# An antibody Fv against a GOLD domain-containing protein

The surface this antibody covers is built from a short loop running into a strand, a nearby stretch carrying acidic and hydroxyl groups, and another loop bearing a tryptophan. It belongs to a GOLD domain-containing protein from Rhabditina, and the sequence may represent just one domain.

Target: EIADRLSAKRDPIHSSKYWTPDDLAPAVSNLTRVNIPAGRKMNISFVLKSTSPAHFVINRYGNRTYGMSILYSSSQDPSIDTSEMVDWSPFFEYPSMPTVDRMRERAPGPGVYRVVFHNETAWIRSLDVCYRVVFEDDNG

Starting Fv: VH: EVQLVESGGGLVQPGGSLRLSCAASGFTISKYRMHWVRQAPGKGLEWVASIIVSLGLTYYADSVKGRFTISADTSKNTAYLQMNSLRAEDTAVYYCARETDGPYGDGFDYWGQGTLVTVSS VL: DIQMTQSPSSLSASVGDRVTITCRASQSIGNWLAWYQQKPGKAPKLLIYSASTLQSGVPSRFSGSRSGTDFTLTISSLQPEDFATYYCQQSYNGNSLTFGQGTKVEIK

Computed backbone of the complex, before any changes:
């Protein structure tokens, strides 16, 4: 599981600028920011309409350890009840990386992908997470 | 149809105990955060306790912490509020409520009709 | 604890009036605010969640808005069935939820 976040399945080979430390990772500005209050979770839904083989890709950054899970349904309705979805990428607590962390997995097919960011066990601190989801067509 | 039905209210003496039940139908409580909210006669709403059923995480208002215990039995699709060391100020109608599972997870979209608890000697 | 100060505590209005009720949070809560309507002897009914999102089945004359820590429920044209008590509720802190004290809307 840790190996997946460090895998060679990535965009072009990293340059030295990706290893140069900054106060906060500057590439984070290209991501959507959400704040998850203490004792809360937030979910965001994405729809894949294409039947062509694809990969689900999420670029993400948390200001500290963050929980994430991903649910899937073959339904095209982004308002589908969470109870009707299956646990595709189960809950895991991810470390805060010094740079944007990329996760890439083969998409099970067209449908709704629901990313859930978790902060339920926190008593006081809110959680800042930044993310961007894309579907990469296997045909390039 | 989503429905919540509270039961177990009644008259009890100070220091006594009572257990409230909230039977849910039309949805699976293990997918939701469930709450108890009370309303003393002629007064406003007061949040009492919450449970994230799937995680077993519980939260309590300071006024009931240490005396009340919220729980759930997923096999019966029912939430409970065990109330111990009851006091006169606990007299209220107790409502069970379901929290929405929207992007922000706010708002209680379904409520029961309430069950009255009277604490009096 | 996040305190919700609701105003006014009561108001009198006529059918057709525009009614405005406000809540102020003691700290920033983003959009983690809901509005409820409660009629005597009945359970509360959700009107607005996420500060401004109208719950399904709620008439469009109801609206919610936020400015900083100030939240407003507006009824654009009061109807006979709208005479009730209204509550705001913050849910920002998932381990400590609080309601405003309520606003009773009465027939003038």
């Amino acid at each position: 599981e840790i190996a997946d976040r460090l895998s060679a399945k990535r965009d072009p080979i990293h340059s030295s600028k990706y290893w140069t430390p900054d106060d906060l990772a500057p590439a984070v500005s290209n991501l959507t920011r959400v704040n998850i209050p203490a004792g809360r979770k937030m979910n965001i839904s994405f729809v894949l309409k294409s039947t062509s083989p694809a990969h689900f890709v999420i670029n993400r950054y948390g200001n500290r350890t963050y929980g994430m899970s991903i649910l899937y349904s073959s339904s095209q309705d982004p308002s589908i009840d969470t109870s009707e979805m299956v646990d595709w990428s189960p809950f895991f607590e991810y470390p805060s990386m010094p740079t944007v962390d990329r996760m890439r997995e083969r998409a099970p097919g067209p449908g709704v992908y629901r990313v859930v960011f978790h902060n339920e066990t926190a008593w006081i601190r809110s959680l800042d997470v930044c993310y961007r989801v894309v579907f990469e067509d296997d045909n390039g | 149809e989503v429905q919540l039905v509270e039961s177990g209210g009644g008259l009890v003496q100070p220091g006594g105990s009572l257990r409230l039940s909230c039977a849910a139908s039309g949805f699976t409580i293990s997918k939701y955060r469930m709450h108890w909210v009370r309303q003393a006669p002629g007064k406003g709403l007061e949040w009492v306790a919450s449970i994230i059923v799937s995680l077993g995480l519980t939260y309590y208002a300071d006024s009931v912490k240490g005396r009340f215990t919220i729980s759930a039995d997923t096999s019966k699709n029912t939430a409970y509020l065990q109330m111990n060391s009851l006091r006169a100020e606990d007299t209220a109608v107790y409502y069970c409520a379901r929290e929405t599972d929207g992007p922000y997870g706010d708002g209680f979209d379904y409520w029961g009709q309430g069950t009255l608890v009277t604490v009096s000697s | 604890d996040i305190q919700m100060t609701q105003s006014p505590s009561s108001l009198s209005a006529s059918v057709g009036d525009r009614v405005t009720i406000t809540c102020r949070a003691s700290q920033s809560i983003g959009n983690w605010l809901a509005w409820y309507q409660q009629k005597p002897g009945k359970a509360p009914k959700l009107l607005i969640y996420s500060a401004s999102t109208l719950q399904s089945g709620v008439p469009s004359r109801f609206s919610g808005s936020r400015s900083g820590t100030d939240f407003t429920l507006t009824i654009s044209s009061l109807q006979p069935e709208d005479f009730a008590t209204y509550y705001c509720q913050q849910s920002y802190n998932g381990n400590s939820l609080t309601f405003g004290q309520g606003t009773k809307v009465e027939i003038k």

All structures and effects here are computed, so each verdict rests on a predicted interface rather than an assay. Heavy- and light-chain residues carry the prefixes H: and L:, target residues have none, and numbering is sequential along each chain.

At the outset, Arg40 of the target forms a salt bridge with H:Glu99 and lies against L:Trp32. The heavy chain also reaches Asp81, Thr82 and Ser83 and covers Glu120, while both chains meet Trp123. Each candidate adds one mutation to the current lead, initially the starting Fv, and is compared with it.

## The CDR3 loops of both chains

Proline in place of H:Asp101 is expected to hurt. This CDR-H3 aspartate hydrogen-bonds to Thr82, and with proline the complex cannot be modelled confidently. Proline has no polar side chain and restricts the backbone, either of which could account for the loss.

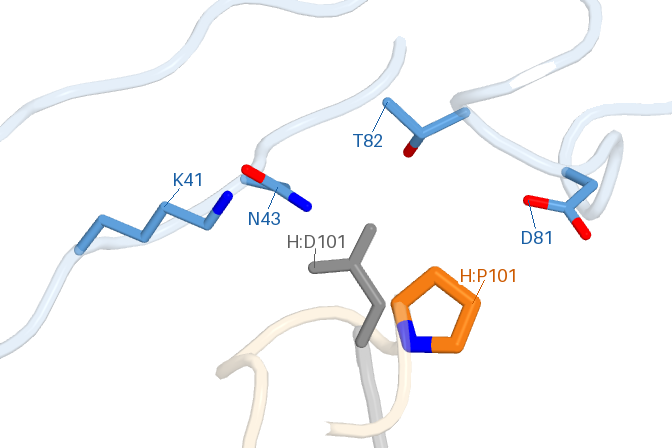
Proline in place of H:Asp101 near Lys41, Asn43, Asp81 and Thr82, with the old side chain gray, the new one orange and target residues blue. Dashes in these pictures mark polar contacts in a single prediction; the text goes by what most predictions agree on, which may be fewer bonds.

Aspartate in place of L:Tyr92, in CDR-L3, is expected to hurt badly. The tyrosine rests against Pro37, whereas the variant finds no reliable placement. Aromatic rings pair well with proline, and a short, charged side chain is probably a poor substitute.

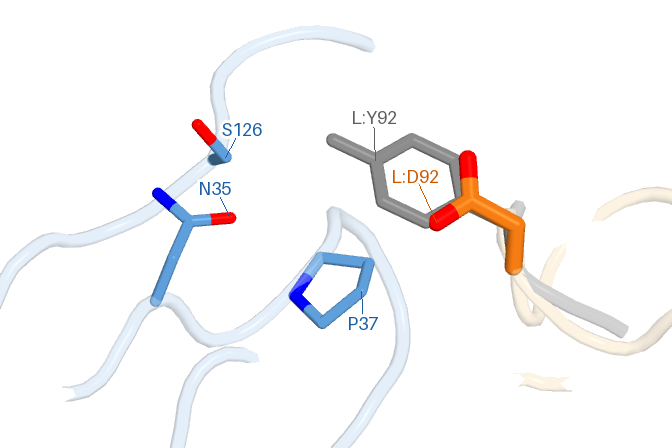
Aspartate in place of L:Tyr92, with Asn35, Pro37 and Ser126.

With isoleucine in place of H:Thr100, the mutation is expected to help, and this candidate becomes the current lead. Neither residue touches the target consistently, so direct contacts do not explain the gain. Isoleucine keeps threonine's branched shape while adding nonpolar bulk, which might support CDR-H3 from within the antibody.

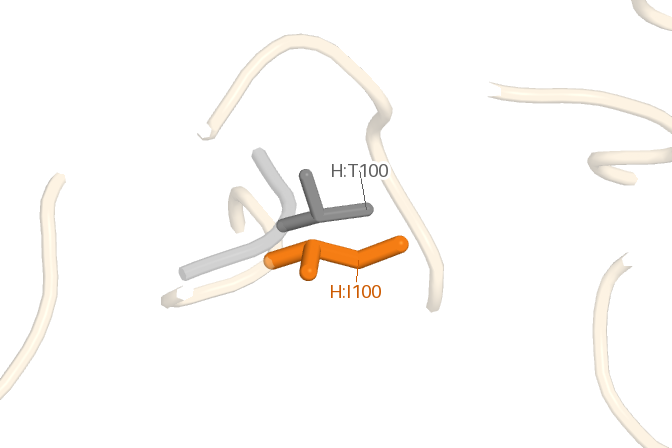
Isoleucine in place of H:Thr100, with no target residue near enough to draw.

## Along CDR-L3

Proline in place of L:Asn95 is expected to make little difference, and it is not adopted. The asparagine lies against Trp123 and hydrogen-bonds to its backbone. Proline gives up that bond but keeps the packing and extends it to Ala38 and Gly39, while L:Ser91 loses its hydrogen bond to Arg40. The added nonpolar contact may roughly repay the polar losses.

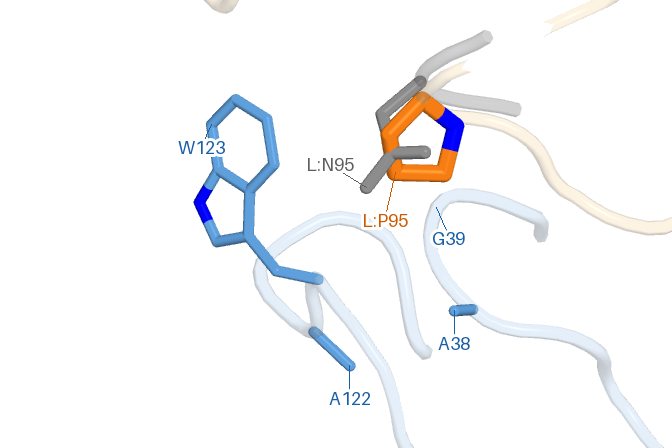
Proline in place of L:Asn95, with Ala38, Gly39, Ala122 and Trp123.

Glutamate in place of L:Leu97 is predicted to be about neutral, leaving the current lead unchanged. Leucine only grazes Arg40, whereas glutamate forms a salt bridge with it. However, the L:Ser91 bond to Arg40 disappears, as does a salt bridge that H:Asp101 makes with Lys41 in the current lead. The new charge pair seems to be an exchange with no net gain.

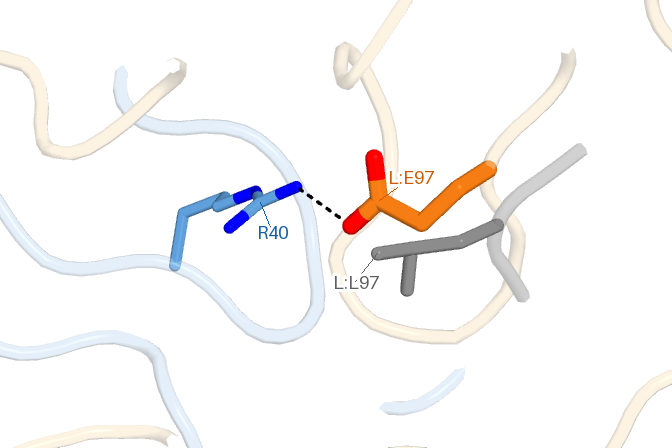
Glutamate in place of L:Leu97, beside Arg40.

Tryptophan in place of L:Tyr92 is expected to hurt. The larger ring still meets Pro37, but H:Leu57 loses its packing on Thr121 and H:Tyr59 its packing on Trp123. Accommodating the extra bulk may shift the Fv enough to loosen these CDR-H2 contacts.

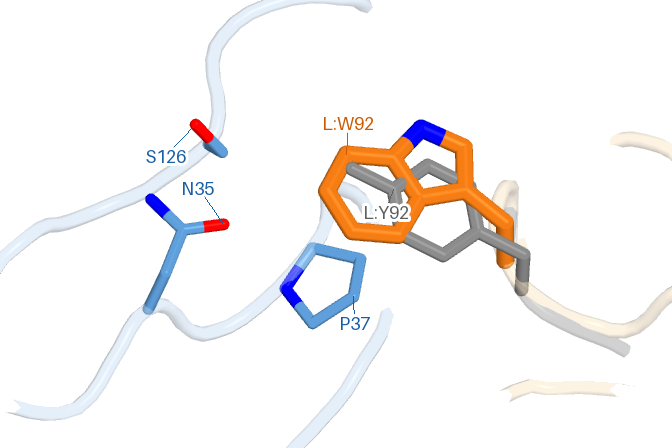
Tryptophan in place of L:Tyr92, with Asn35, Pro37 and Ser126.

## Around the Pro37 to Asn43 segment

For glutamate in place of H:Pro103, no appreciable change is expected, and the proline stays. Both residues merely brush Lys41, Met42 and Asn43, so the new carboxylate gains no salt bridge despite the nearby lysine. H:Asp101 no longer sits close to the like-charged Asp81, but that relief brings no evident benefit.

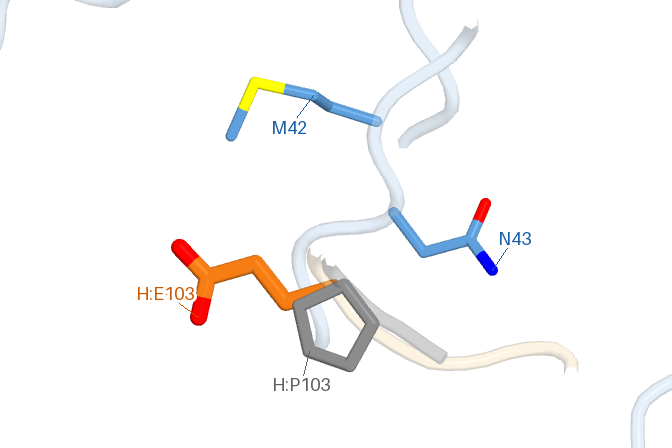
Glutamate in place of H:Pro103, with Met42 and Asn43.

Leucine in place of L:Gly94 is expected to hurt severely. The glycine makes a backbone-to-backbone hydrogen bond with Ala38, and the leucine variant has no dependable binding arrangement. Such a close approach of two main chains probably leaves little room for a side chain.

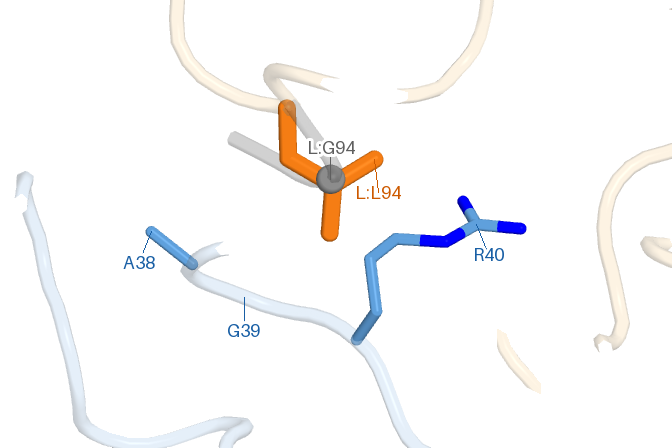
Leucine in place of L:Gly94, with Ala38, Gly39 and Arg40.

Arginine in place of L:Trp32, in CDR-L1, is also expected to hurt a great deal. In the current lead, the tryptophan spreads across Pro37, Arg40 and Met42; with arginine, the placement of the Fv becomes uncertain. The mutation removes a broad aromatic face and puts a positive charge near Arg40, both plausible costs.

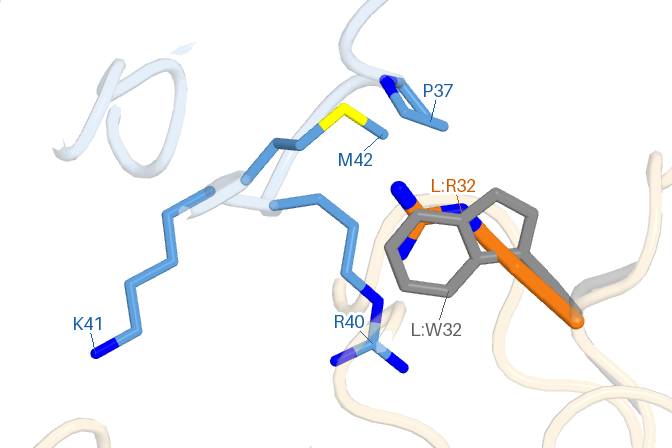
Arginine in place of L:Trp32, overlaid on the earlier design's pose, with Pro37, Arg40, Lys41 and Met42.

With glycine in place of H:Asp101, the mutation is expected to hurt heavily. Although close to Asp81, the aspartate pairs with Lys41 and both hydrogen-bonds to and leans on Thr82. The glycine variant yields no trustworthy complex. Since flexible glycine and rigid proline both fare poorly here, the missing aspartate side chain is the likeliest shared cause.

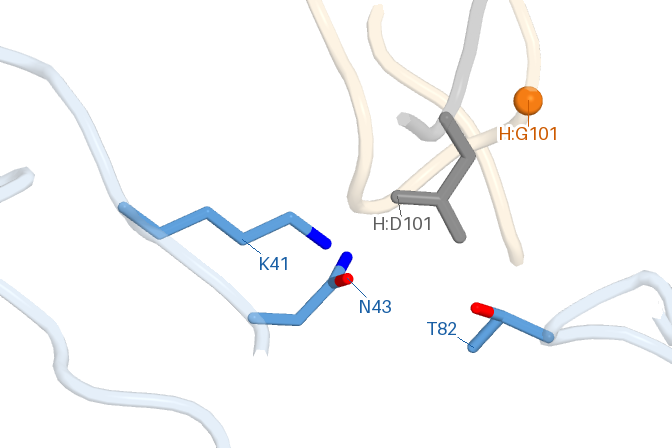
Glycine in place of H:Asp101, overlaid on the earlier design's pose, with Lys41, Asn43 and Thr82.

## The light chain at Pro37 and Ala38

Phenylalanine in place of L:Tyr92 is expected to leave binding much as it is, and tyrosine is retained. Phenylalanine sits on Pro37 just as tyrosine does, so the hydroxyl appears dispensable. Taken with aspartate and tryptophan, this suggests a site suited to a single aromatic ring.

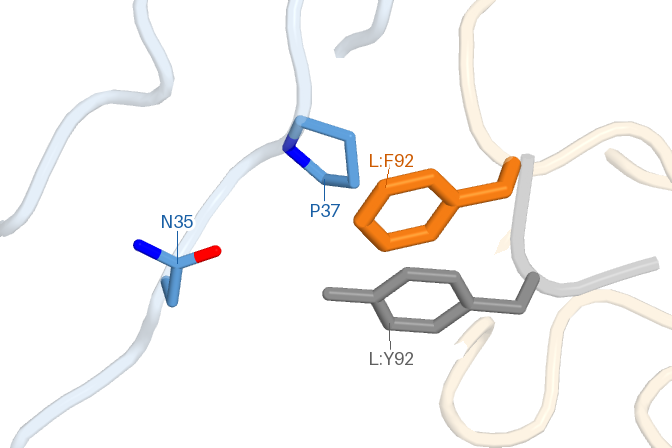
Phenylalanine in place of L:Tyr92, with Asn35 and Pro37.

Serine in place of L:Gly94 is expected to hurt. It hydrogen-bonds to the Ala38 backbone and touches Gly39 and Arg40, and H:Arg33 gains packing on Arg40. Yet the original main-chain pairing is gone, along with the contacts of H:Tyr59 with Trp123, H:Asp101 with Lys41 and L:Ser91 with Arg40. Even a small side chain seems to disturb the fit, though less than leucine does.

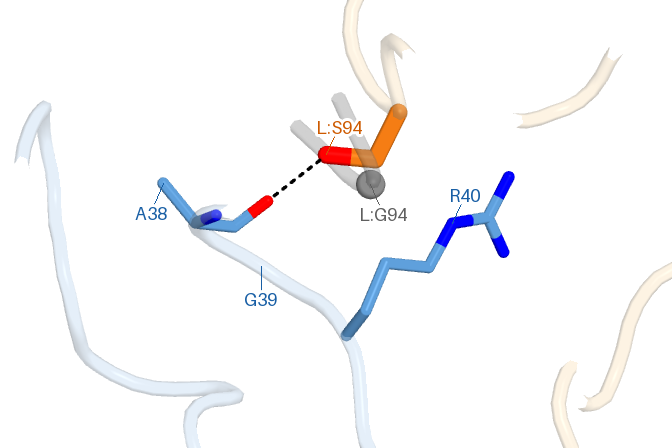
Serine in place of L:Gly94, with Ala38, Gly39 and Arg40.

Glutamine in place of L:Trp32 is likewise expected to hurt. No convincing pose emerges to replace the ring's packing on Pro37, Arg40 and Met42. Because glutamine is uncharged, repulsion alone cannot explain both results at this position. Losing the aromatic face probably matters in each, with arginine's charge perhaps adding to the damage.

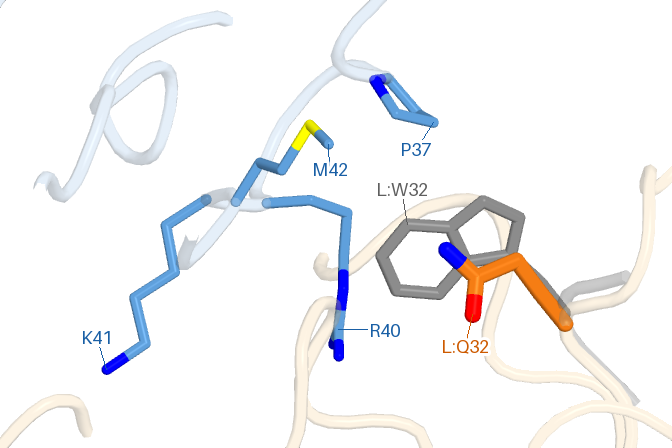
Glutamine in place of L:Trp32, overlaid on the earlier design's pose, with Pro37, Arg40, Lys41 and Met42.

## CDR-H3 against the target strand

Proline in place of H:Gly105 is expected to help greatly, and this candidate, which retains H:Ile100, becomes the current lead. Proline keeps the glycine's backbone hydrogen bond to Arg40 and adds packing against Lys41 and Asn43. Elsewhere, H:Tyr32 gains a hydrogen bond and packing with Ser83, while H:Asp101 pairs backbone to backbone with Thr82 and is no longer close to Asp81. H:Tyr104 gives up its contact with Met42. The ring plausibly fills spare space while holding the loop in a shape that suits the target.

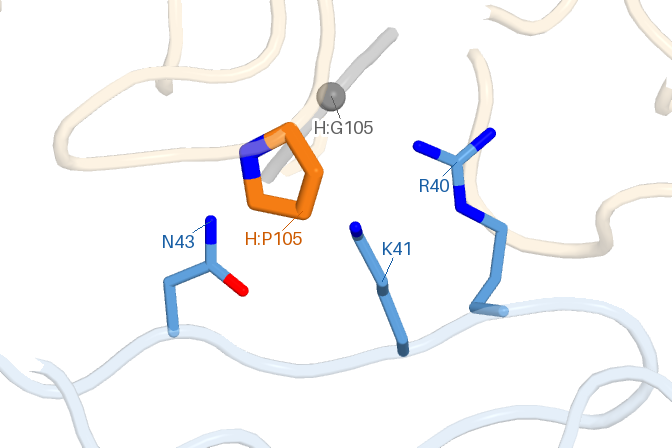
Proline in place of H:Gly105, with Arg40, Lys41 and Asn43.

Serine in place of H:Gly102 is expected to hurt sharply, so it is not kept. The glycine hydrogen-bonds to Asn43 through its backbone, and the serine variant cannot be placed with confidence. The loop may need glycine's unusual backbone angles here, or may simply lack room for a side chain.

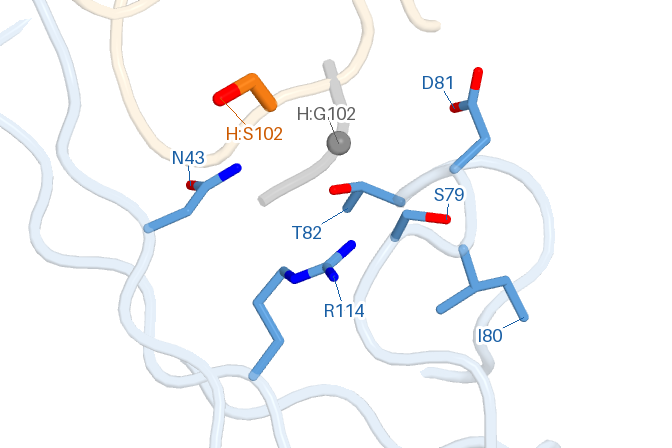
Serine in place of H:Gly102, overlaid on the earlier design's pose, with Asn43, Ser79, Ile80, Asp81, Thr82 and Arg114.

## The interface as a whole

The best design combines isoleucine in place of H:Thr100 with proline in place of H:Gly105. It is predicted to be far better than the starting Fv, although its modelled interface is only moderately confident.

Final Fv: VH: EVQLVESGGGLVQPGGSLRLSCAASGFTISKYRMHWVRQAPGKGLEWVASIIVSLGLTYYADSVKGRFTISADTSKNTAYLQMNSLRAEDTAVYYCAREIDGPYPDGFDYWGQGTLVTVSS VL: DIQMTQSPSSLSASVGDRVTITCRASQSIGNWLAWYQQKPGKAPKLLIYSASTLQSGVPSRFSGSRSGTDFTLTISSLQPEDFATYYCQQSYNGNSLTFGQGTKVEIK

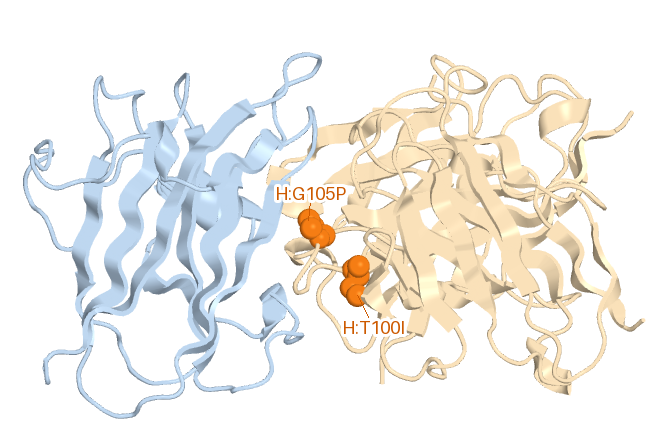
The final complex, with the target pale blue, the binder pale orange and the side chains that differ from the start as orange spheres.

The predictions favor a close fit along the target's Pro37 to Asn43 segment. The light chain does best with tryptophan at L:32 over Pro37, Arg40 and Met42, tyrosine or phenylalanine at L:92, and glycine at L:94 against Ala38. In CDR-H3, the preferred residues are isoleucine at H:100, aspartate at H:101 for Lys41 and Thr82, glycine at H:102 beside Asn43, and proline at H:105 against the strand. The H:Glu99 salt bridge to Arg40 and the CDR-H2 contacts around Glu120 and Trp123 persist in the final model, but those binder residues are untested.

The same predictions argue against adding side chains at L:94 or H:102, removing the carboxylate at H:101, replacing the aromatics at L:32 and L:92 with polar residues, or enlarging the ring at L:92. Proline at L:95 and glutamate at L:97 or H:103 appear tolerated but offer no clear advantage.